Client: The target is an ASCH domain-containing protein from Microterricola: MSFPTVDGLRTMELGHPGSSRTFLNDCVLNGTKRATAGLLSEYVDEGEPWEHVGERMVLVDDDTQPLGTIEITRVEETTFAEVTWEFAAAEGEGYADLAEWRSTHVEFWARSGDTVTDDTPVLCIYFDLISRGGVLHPAG

The starting nanobody, numbered sequentially rather than by an antibody scheme, is: EVQLVESGGGLVQAGGSLGLSCSASGLSSRFNTLGWYRQAPGKQREFVARISRILRTKYADTVKGRFTISRDNAKNTVYLQMNSLKPEDTAVYYCSSRGRWSGPYWGQGTLVTVSS

Here is the predicted structure of the unmutated complex.
């Protein structure tokens, strides 16, 4: 794995460092955030495999301290235009509608130099929090 | 602790060249995608270039053909070669590091001044 790991599990590093990440981490830890989206181009550019159902990942803070363990429950490739309200709501970030989800994500990815269009491939990742605190490795 | 330390900034005449470097240290998880951003006085910080661990690059349109990003994975160092500099390239240049769902971590910045 070339993506970051803690105890052999890939990490979940959300949003911008600081108060934004704290907010998003709190949403995961309280159970309201159960999804996140990435650009498929980022996986290709980094040479990294997609997340897979049953994969466990470590939620971390700015100091890479483990806050909890999540488990991937669903992985969907779609286009930016076809992202559903089901997914946007599962992100648990308080979006009022799909238009807000879209504008927020266009801005987020533009800050990294990515221009998103309707046809841009997106990987929609769903997960559940399975423990708080340290790392809980998969059984076997 | 992730640390990004820029160097190489300075004063240069329009049409000149300047090379920037950035040393990254700390947990390796922060160094998947390295890049450069810049902030001119009174403007928002803007993307300049990025380079992945497998050396795939992207550039802002305003710098394509003039700037070249490169990295040395063994040294965890990213470079920005800036050629054909213009006064509008004057800015504080920030090294960055990010993962796939993360916004960037920033270095302290290095000032580049391009005189006309």
């Amino acid at each position: 794995m070339s993506f970051p790991t803690v105890d052999g599990l890939r990490t979940m590093e959300l949003g911008h460092p600081g108060s934004s990440r704290t907010f998003l981490n709190d949403c995961v830890l309280n159970g309201t955030k159960r999804a996140t989206a990435g650009l498929l181009s980022e996986y290709v550019d980094e040479g990294e495999p997609w997340e897979h159902v049953g994969e466990r990942m470590v939620l971390v803070d700015d100091d890479t301290q483990p806050l909890g363990t999540i488990e991937i429950t669903r992985v969907e490739e779609t286009t930016f235009a076809e992202v559903t309200w089901e997914f946007a709501a599962a992100e648990g970030e308080g979006y009022a509608d799909l238009a807000e989800w879209r504008s927020t994500h266009v801005e987020f990815w533009a800050r990294s130099g990515d221009t998103v269009t309707d046809d841009t491939p997106v990987l929609c990742i769903y997960f559940d929090l399975i423990s708080r605190g340290g790392v809980l490795h998969p059984a076997g | 602790e992730v640390q990004l330390v820029e160097s190489g900034g300075g004063l240069v005449q329009a049409g000149g060249s300047l090379g920037l470097s950035c040393s990254a240290s700390g947990l390796s998880s922060r160094f998947n995608t390295l890049g450069w951003y810049r902030q001119a006085p009174g403007k928002q910080r803007e993307f300049v270039a990025r380079i992945s661990r497998i050396l795939r690059t992207k550039y802002a349109d305003t710098v394509k053909g003039r700037f070249t990003i490169s990295r040395d994975n063994a040294k965890n160092t990213v470079y920005l070669q800036m050629n054909s500099l213009k006064p509008e390239d004057t800015a504080v240049y920030y090294c960055s590091s990010r993962g796939r769902w993360s916004g960037p971590y920033w270095g302290q910045g290095t000032l580049v001044t391009v005189s006309s």

Consultant: All structures and binding outcomes here are computational predictions, not measurements.

Client: If the S102G, Y105I variant were built, would it bind better than the starting design?

Consultant: Probably not; it is predicted to fall short. In CDR3, S102 and Y105 both hydrogen-bond to target R21. Glycine and isoleucine lose those bonds, although I105 still rests on target P17. Depriving R21 of both partners may explain the decline.

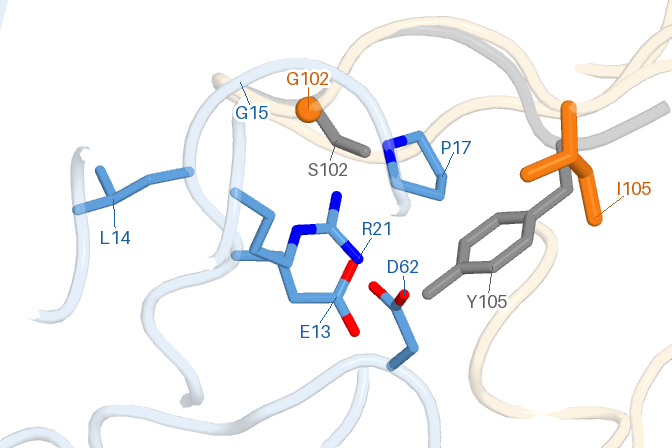
S102G and Y105I near target E13, P17 and R21, with old side chains gray, new ones orange and target residues blue. These views use one predicted model apiece and draw its polar contacts as dashes; a bond that most other predictions lack is treated as absent in the text.

Client: Does S29F with R100Y improve on the starting design?

Consultant: No, predicted binding declines sharply. CDR1's S29 only grazes target P4, but CDR3's R100 lies against target F3, E42 and Y43 and forms a salt bridge with E51. The variant has no reliable pose, so blaming the lost charge is only a guess.

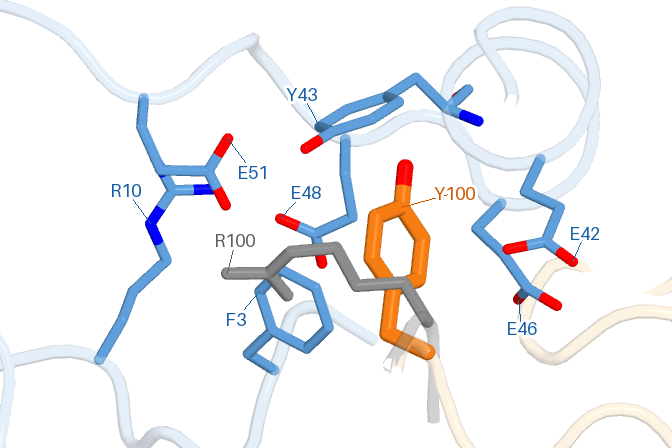
R100Y amid target E42, Y43 and E51.

Client: What would you anticipate from L27M with P104F?

Consultant: A predicted improvement, making this the current lead. In CDR3, P104 hardly reaches the target, whereas F104 packs against target R111 and S112 and hydrogen-bonds through its backbone to H16. Replacing proline frees a backbone NH, and the aromatic ring adds surface, plausibly both useful. CDR1's residue 27 stays peripheral, though neighboring S28 gains contacts and S102 loses its bond to target R21.

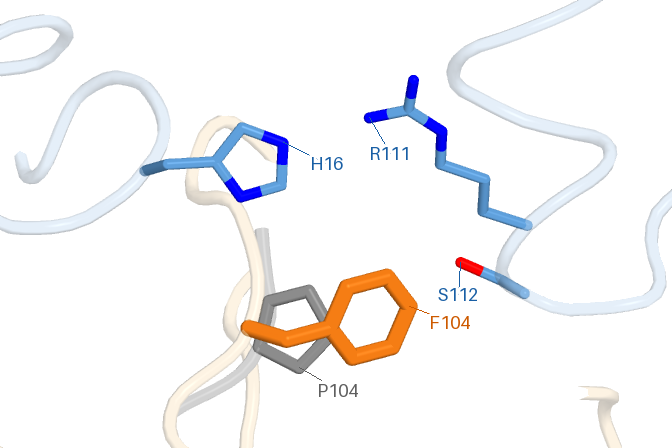
P104F beside target H16, R111 and S112.

Client: Would R30W with S52K beat the current lead?

Consultant: Probably not; it is expected to fall far short. In the lead, CDR1's R30 pairs with target E48, and CDR2's small S52 hydrogen-bonds to the backbone of target D45. Lysine may not fit there, but the variant cannot be placed confidently enough to tell.

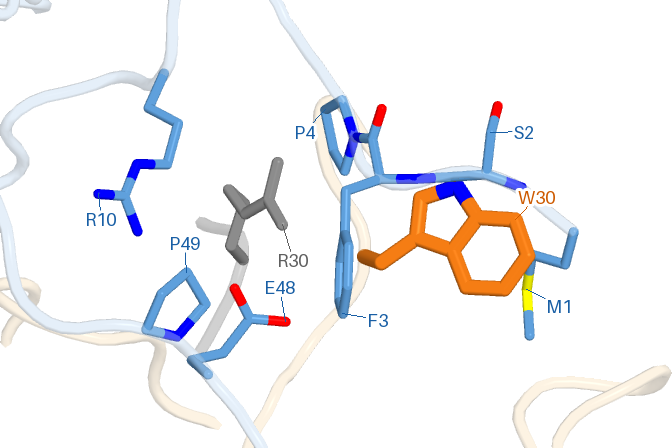
R30W near target F3, R10 and E48, with the variant laid onto the earlier design's pose.

Client: Is binding improved by F31V with S102R?

Consultant: No, modelled binding drops steeply. CDR1's F31 sits against target E42, Y43, E46 and E48, while valine holds no steady contact. In CDR3, R102 gives up serine's packing against target E13. The binder shifts, and new salt bridges elsewhere apparently cannot compensate.

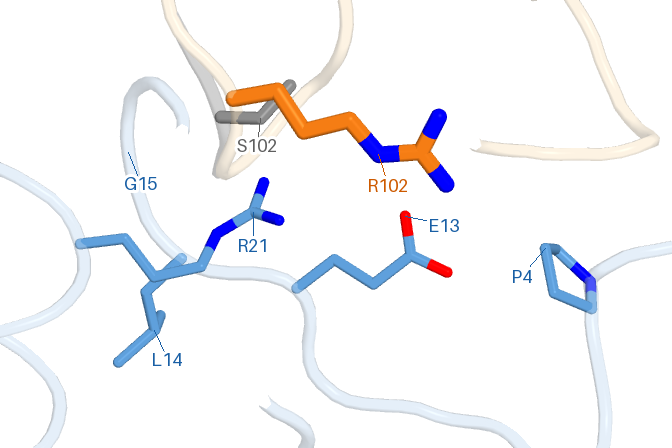
S102R near target E13, G15 and R21.

Client: What do you expect from F31W with R53Q?

Consultant: A decline in predicted binding. W31 lies on target S2, F3 and P4 instead of the acidic patch. In CDR2, glutamine loses R53's salt bridge to target E48 and its hydrogen bonds to E46. Either withdrawal could be responsible.

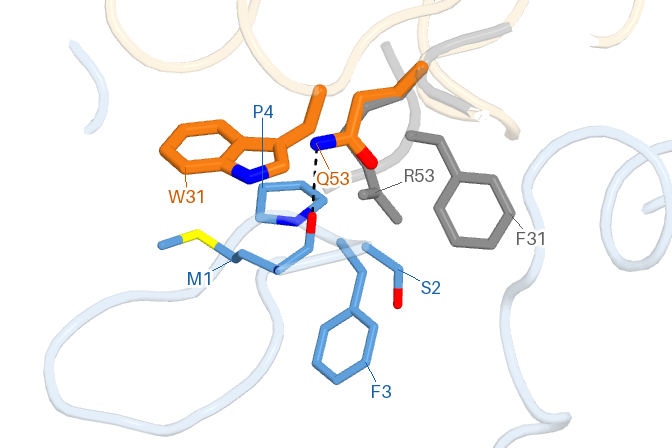
F31W and R53Q near target S2, F3 and P4, with the old binder laid onto the new pose.

Client: Would a variant with S28T and I54T outdo the current lead?

Consultant: Most likely, yes; the predictions make it the new lead. CDR2's T54 keeps isoleucine's packing against target D45 and E46 and adds a hydrogen bond to the D45 backbone. A small polar side chain may suit that spot, outweighing the bonds to target T11 and E13 that S28T loses in CDR1.

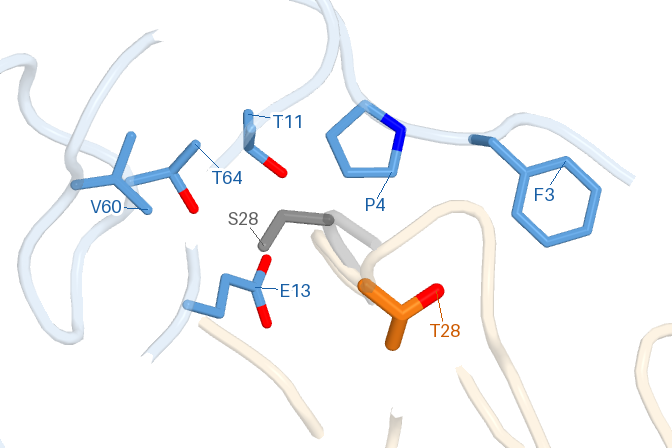
S28T near target T11, E13 and T64.

Client: Compared with that lead, does R30E with R98Y bind better?

Consultant: No, computed binding weakens. Binder R30 packs against target F3, R10 and E48, while glutamate makes only glancing contact. CDR3's Y98 rests on target R111 and S112 but lacks arginine's hydrogen bond to S112. Both substitutions make the binder less positive, probably unhelpful against this acidic surface.

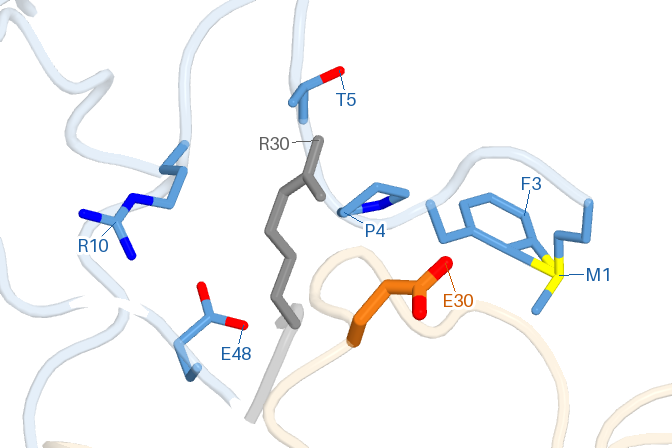
R30E near target F3, R10 and E48.

Client: What outcome would M27N with R53E give?

Consultant: A large predicted decline. Binder N27 gains a hydrogen bond to target T64, but E53 loses arginine's salt bridge with target E48 and puts a negative charge near E46. Repulsion is a plausible cause, and binder F31 also loses some packing.

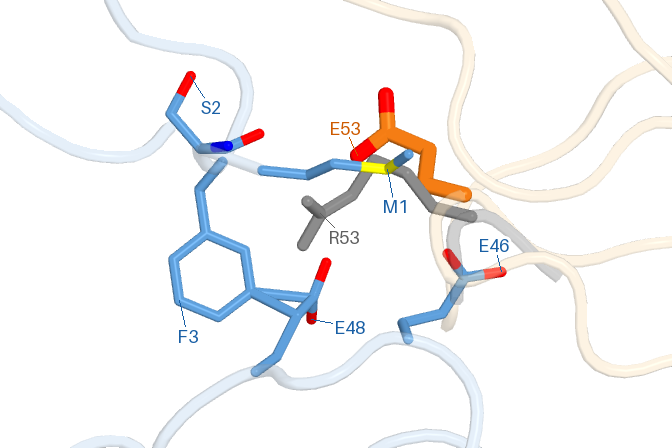
R53E beside target M1, E46 and E48.

Client: If T28I and G99R were introduced, would they beat the current lead?

Consultant: Most likely, yes; predicted binding improves, and both carry forward. CDR3's G99 merely brushes target E42, whereas arginine forms salt bridges with target E13 and E48 and a hydrogen bond to T11. CDR1's I28 has no stable contact, so arginine seems the likelier contributor, though it is not isolated. Binder F31 meanwhile moves toward the target's N-terminus.

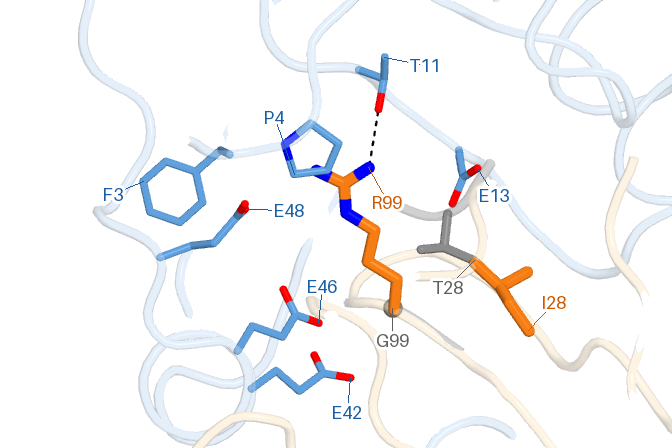
T28I and G99R with target T11, E13 and E48.

Client: Does T54I with W101G improve binding over this lead?

Consultant: No, predicted binding falls greatly. CDR3's W101 nestles among target M12, T36, E51, M57 and I125, and its backbone bonds to G15. Glycine loses that grip, presumably leaving a largely hydrophobic pocket empty. Binder I54 also forfeits threonine's hydrogen bonds to target V44 and D45.

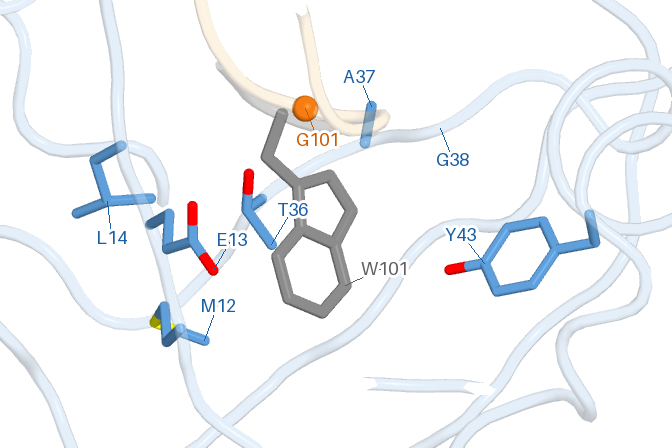
W101G near target M12, T36 and Y43.

Client: What would you anticipate for R50I with R56L?

Consultant: Much weaker modelled binding. In CDR2, R50 pairs with target D114 and bonds to the S112 backbone, while R56 pairs with target D45. The hydrophobic replacements can do none of this, and the pose shifts, suggesting that these arginines help orient the binder.

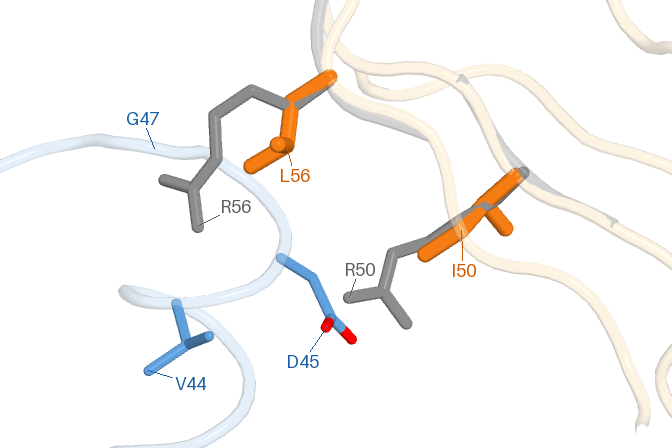
R50I and R56L near target V44, D45 and G47, with the old binder laid onto the new pose.

Client: Would F31A with G103I surpass the current lead?

Consultant: Probably not; it is computed to bind less well. Binder F31 covers target S2, F3 and P4, while alanine reaches only F3. CDR3's I103 keeps glycine's backbone bond to target G15 and adds packing against H16 and F108. Losing the ring may outweigh that gain, but the contacts don't settle it.

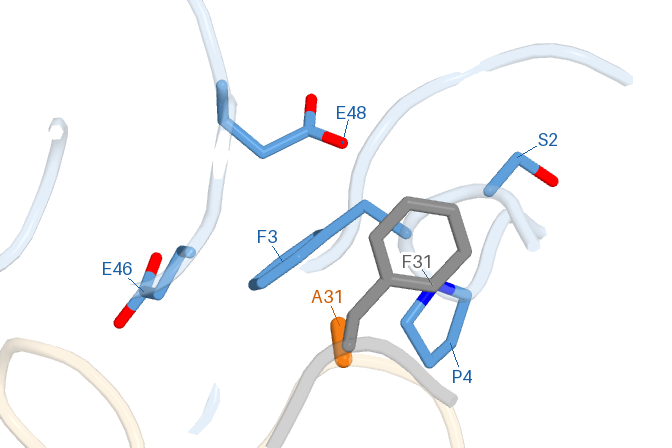
F31A beside target S2, F3 and P4.

Client: Is the R30G, R98G variant an improvement?

Consultant: No, expected binding is far weaker. Binder R30 only skims the target in this lead, but R98 forms a salt bridge with target E42 that glycine cannot replace. Two glycines might also loosen their loops.

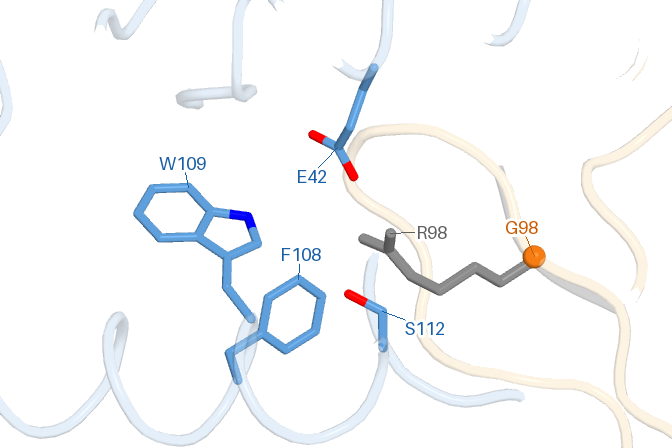
R98G near target E42, F108 and S112.

Client: What should M27L with T54A do to binding?

Consultant: Reduce it, by prediction. Binder L27 loses methionine's contact with target T64, and A54 loses threonine's hydrogen bonds to the backbone of target V44 and D45. That fits a useful role for the hydroxyl, though either substitution could contribute.

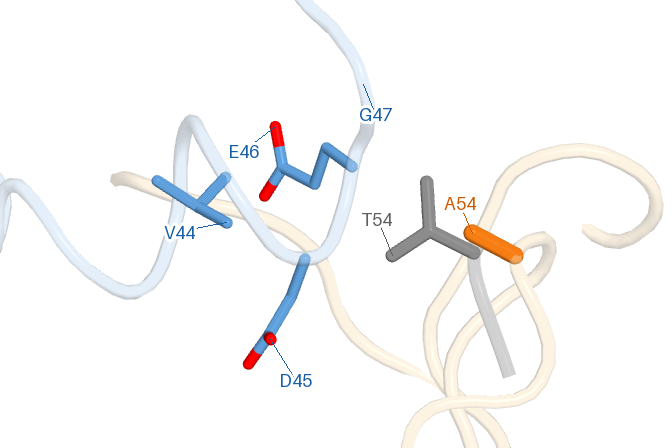
T54A beside target V44, D45 and E46.

Client: Would T54Y with R100I beat the current lead?

Consultant: Probably not; it is predicted to trail badly. Binder I100 still packs against target E42, Y43 and E46, but arginine's salt bridges to E46, E48 and E51 vanish. Binder Y54 touches target E46 and G47 without threonine's hydrogen bonds. Packing alone seems a poor replacement for these polar interactions.

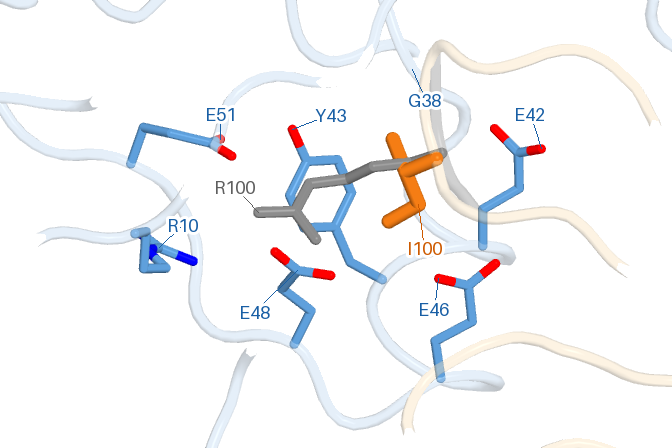
R100I amid target E46, E48 and E51.

Client: Which design is best overall?

Consultant: The one carrying L27M, S28I (by way of threonine), I54T, G99R and P104F. Its interface is confidently modelled, and its predicted binding is far better than the starting design's: EVQLVESGGGLVQAGGSLGLSCSASGMISRFNTLGWYRQAPGKQREFVARISRTLRTKYADTVKGRFTISRDNAKNTVYLQMNSLKPEDTAVYYCSSRRRWSGFYWGQGTLVTVSS

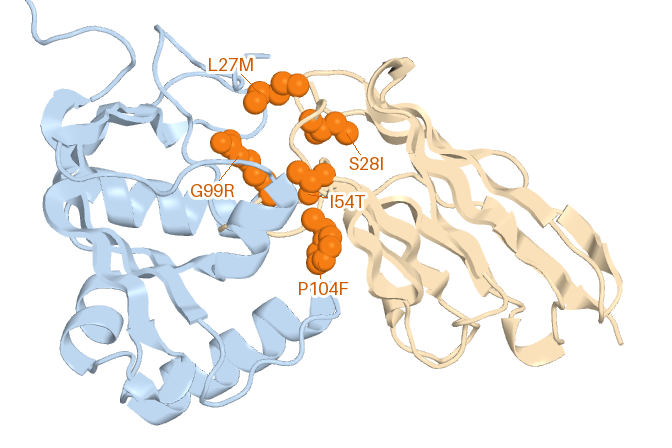
The final complex, with the target pale blue, the binder pale orange and side chains that differ from the start as orange spheres.

Client: What does this target want from a binder?

Consultant: Substitutions came in pairs, so individual roles are inferred. The predictions favor arginines facing the target's acidic residues: binder R98, R99 and R100 reach target E13, E42, E46, E48 and E51, while binder R50 and R56 reach target D114 and D45. Binder R53 bonds to the target backbone nearby.

They also favor aromatic packing: binder W101 against target M12, M57 and I125, binder F104 against target R111 and S112, and binder F31 against the target's N-terminus. Binder Y105 adds a bond to target R21, and framework Y37 and F47, never varied, cover target R111 to G113. Small hydroxyl side chains at binder 52 and 54 appear to suit the backbone around target D45.

The predictions argue against removing or reversing those positive charges, shrinking the aromatics, or putting bulk at 52 and 54. Placement of charge seems to matter too, since the variants containing S52K or S102R both fare far worse.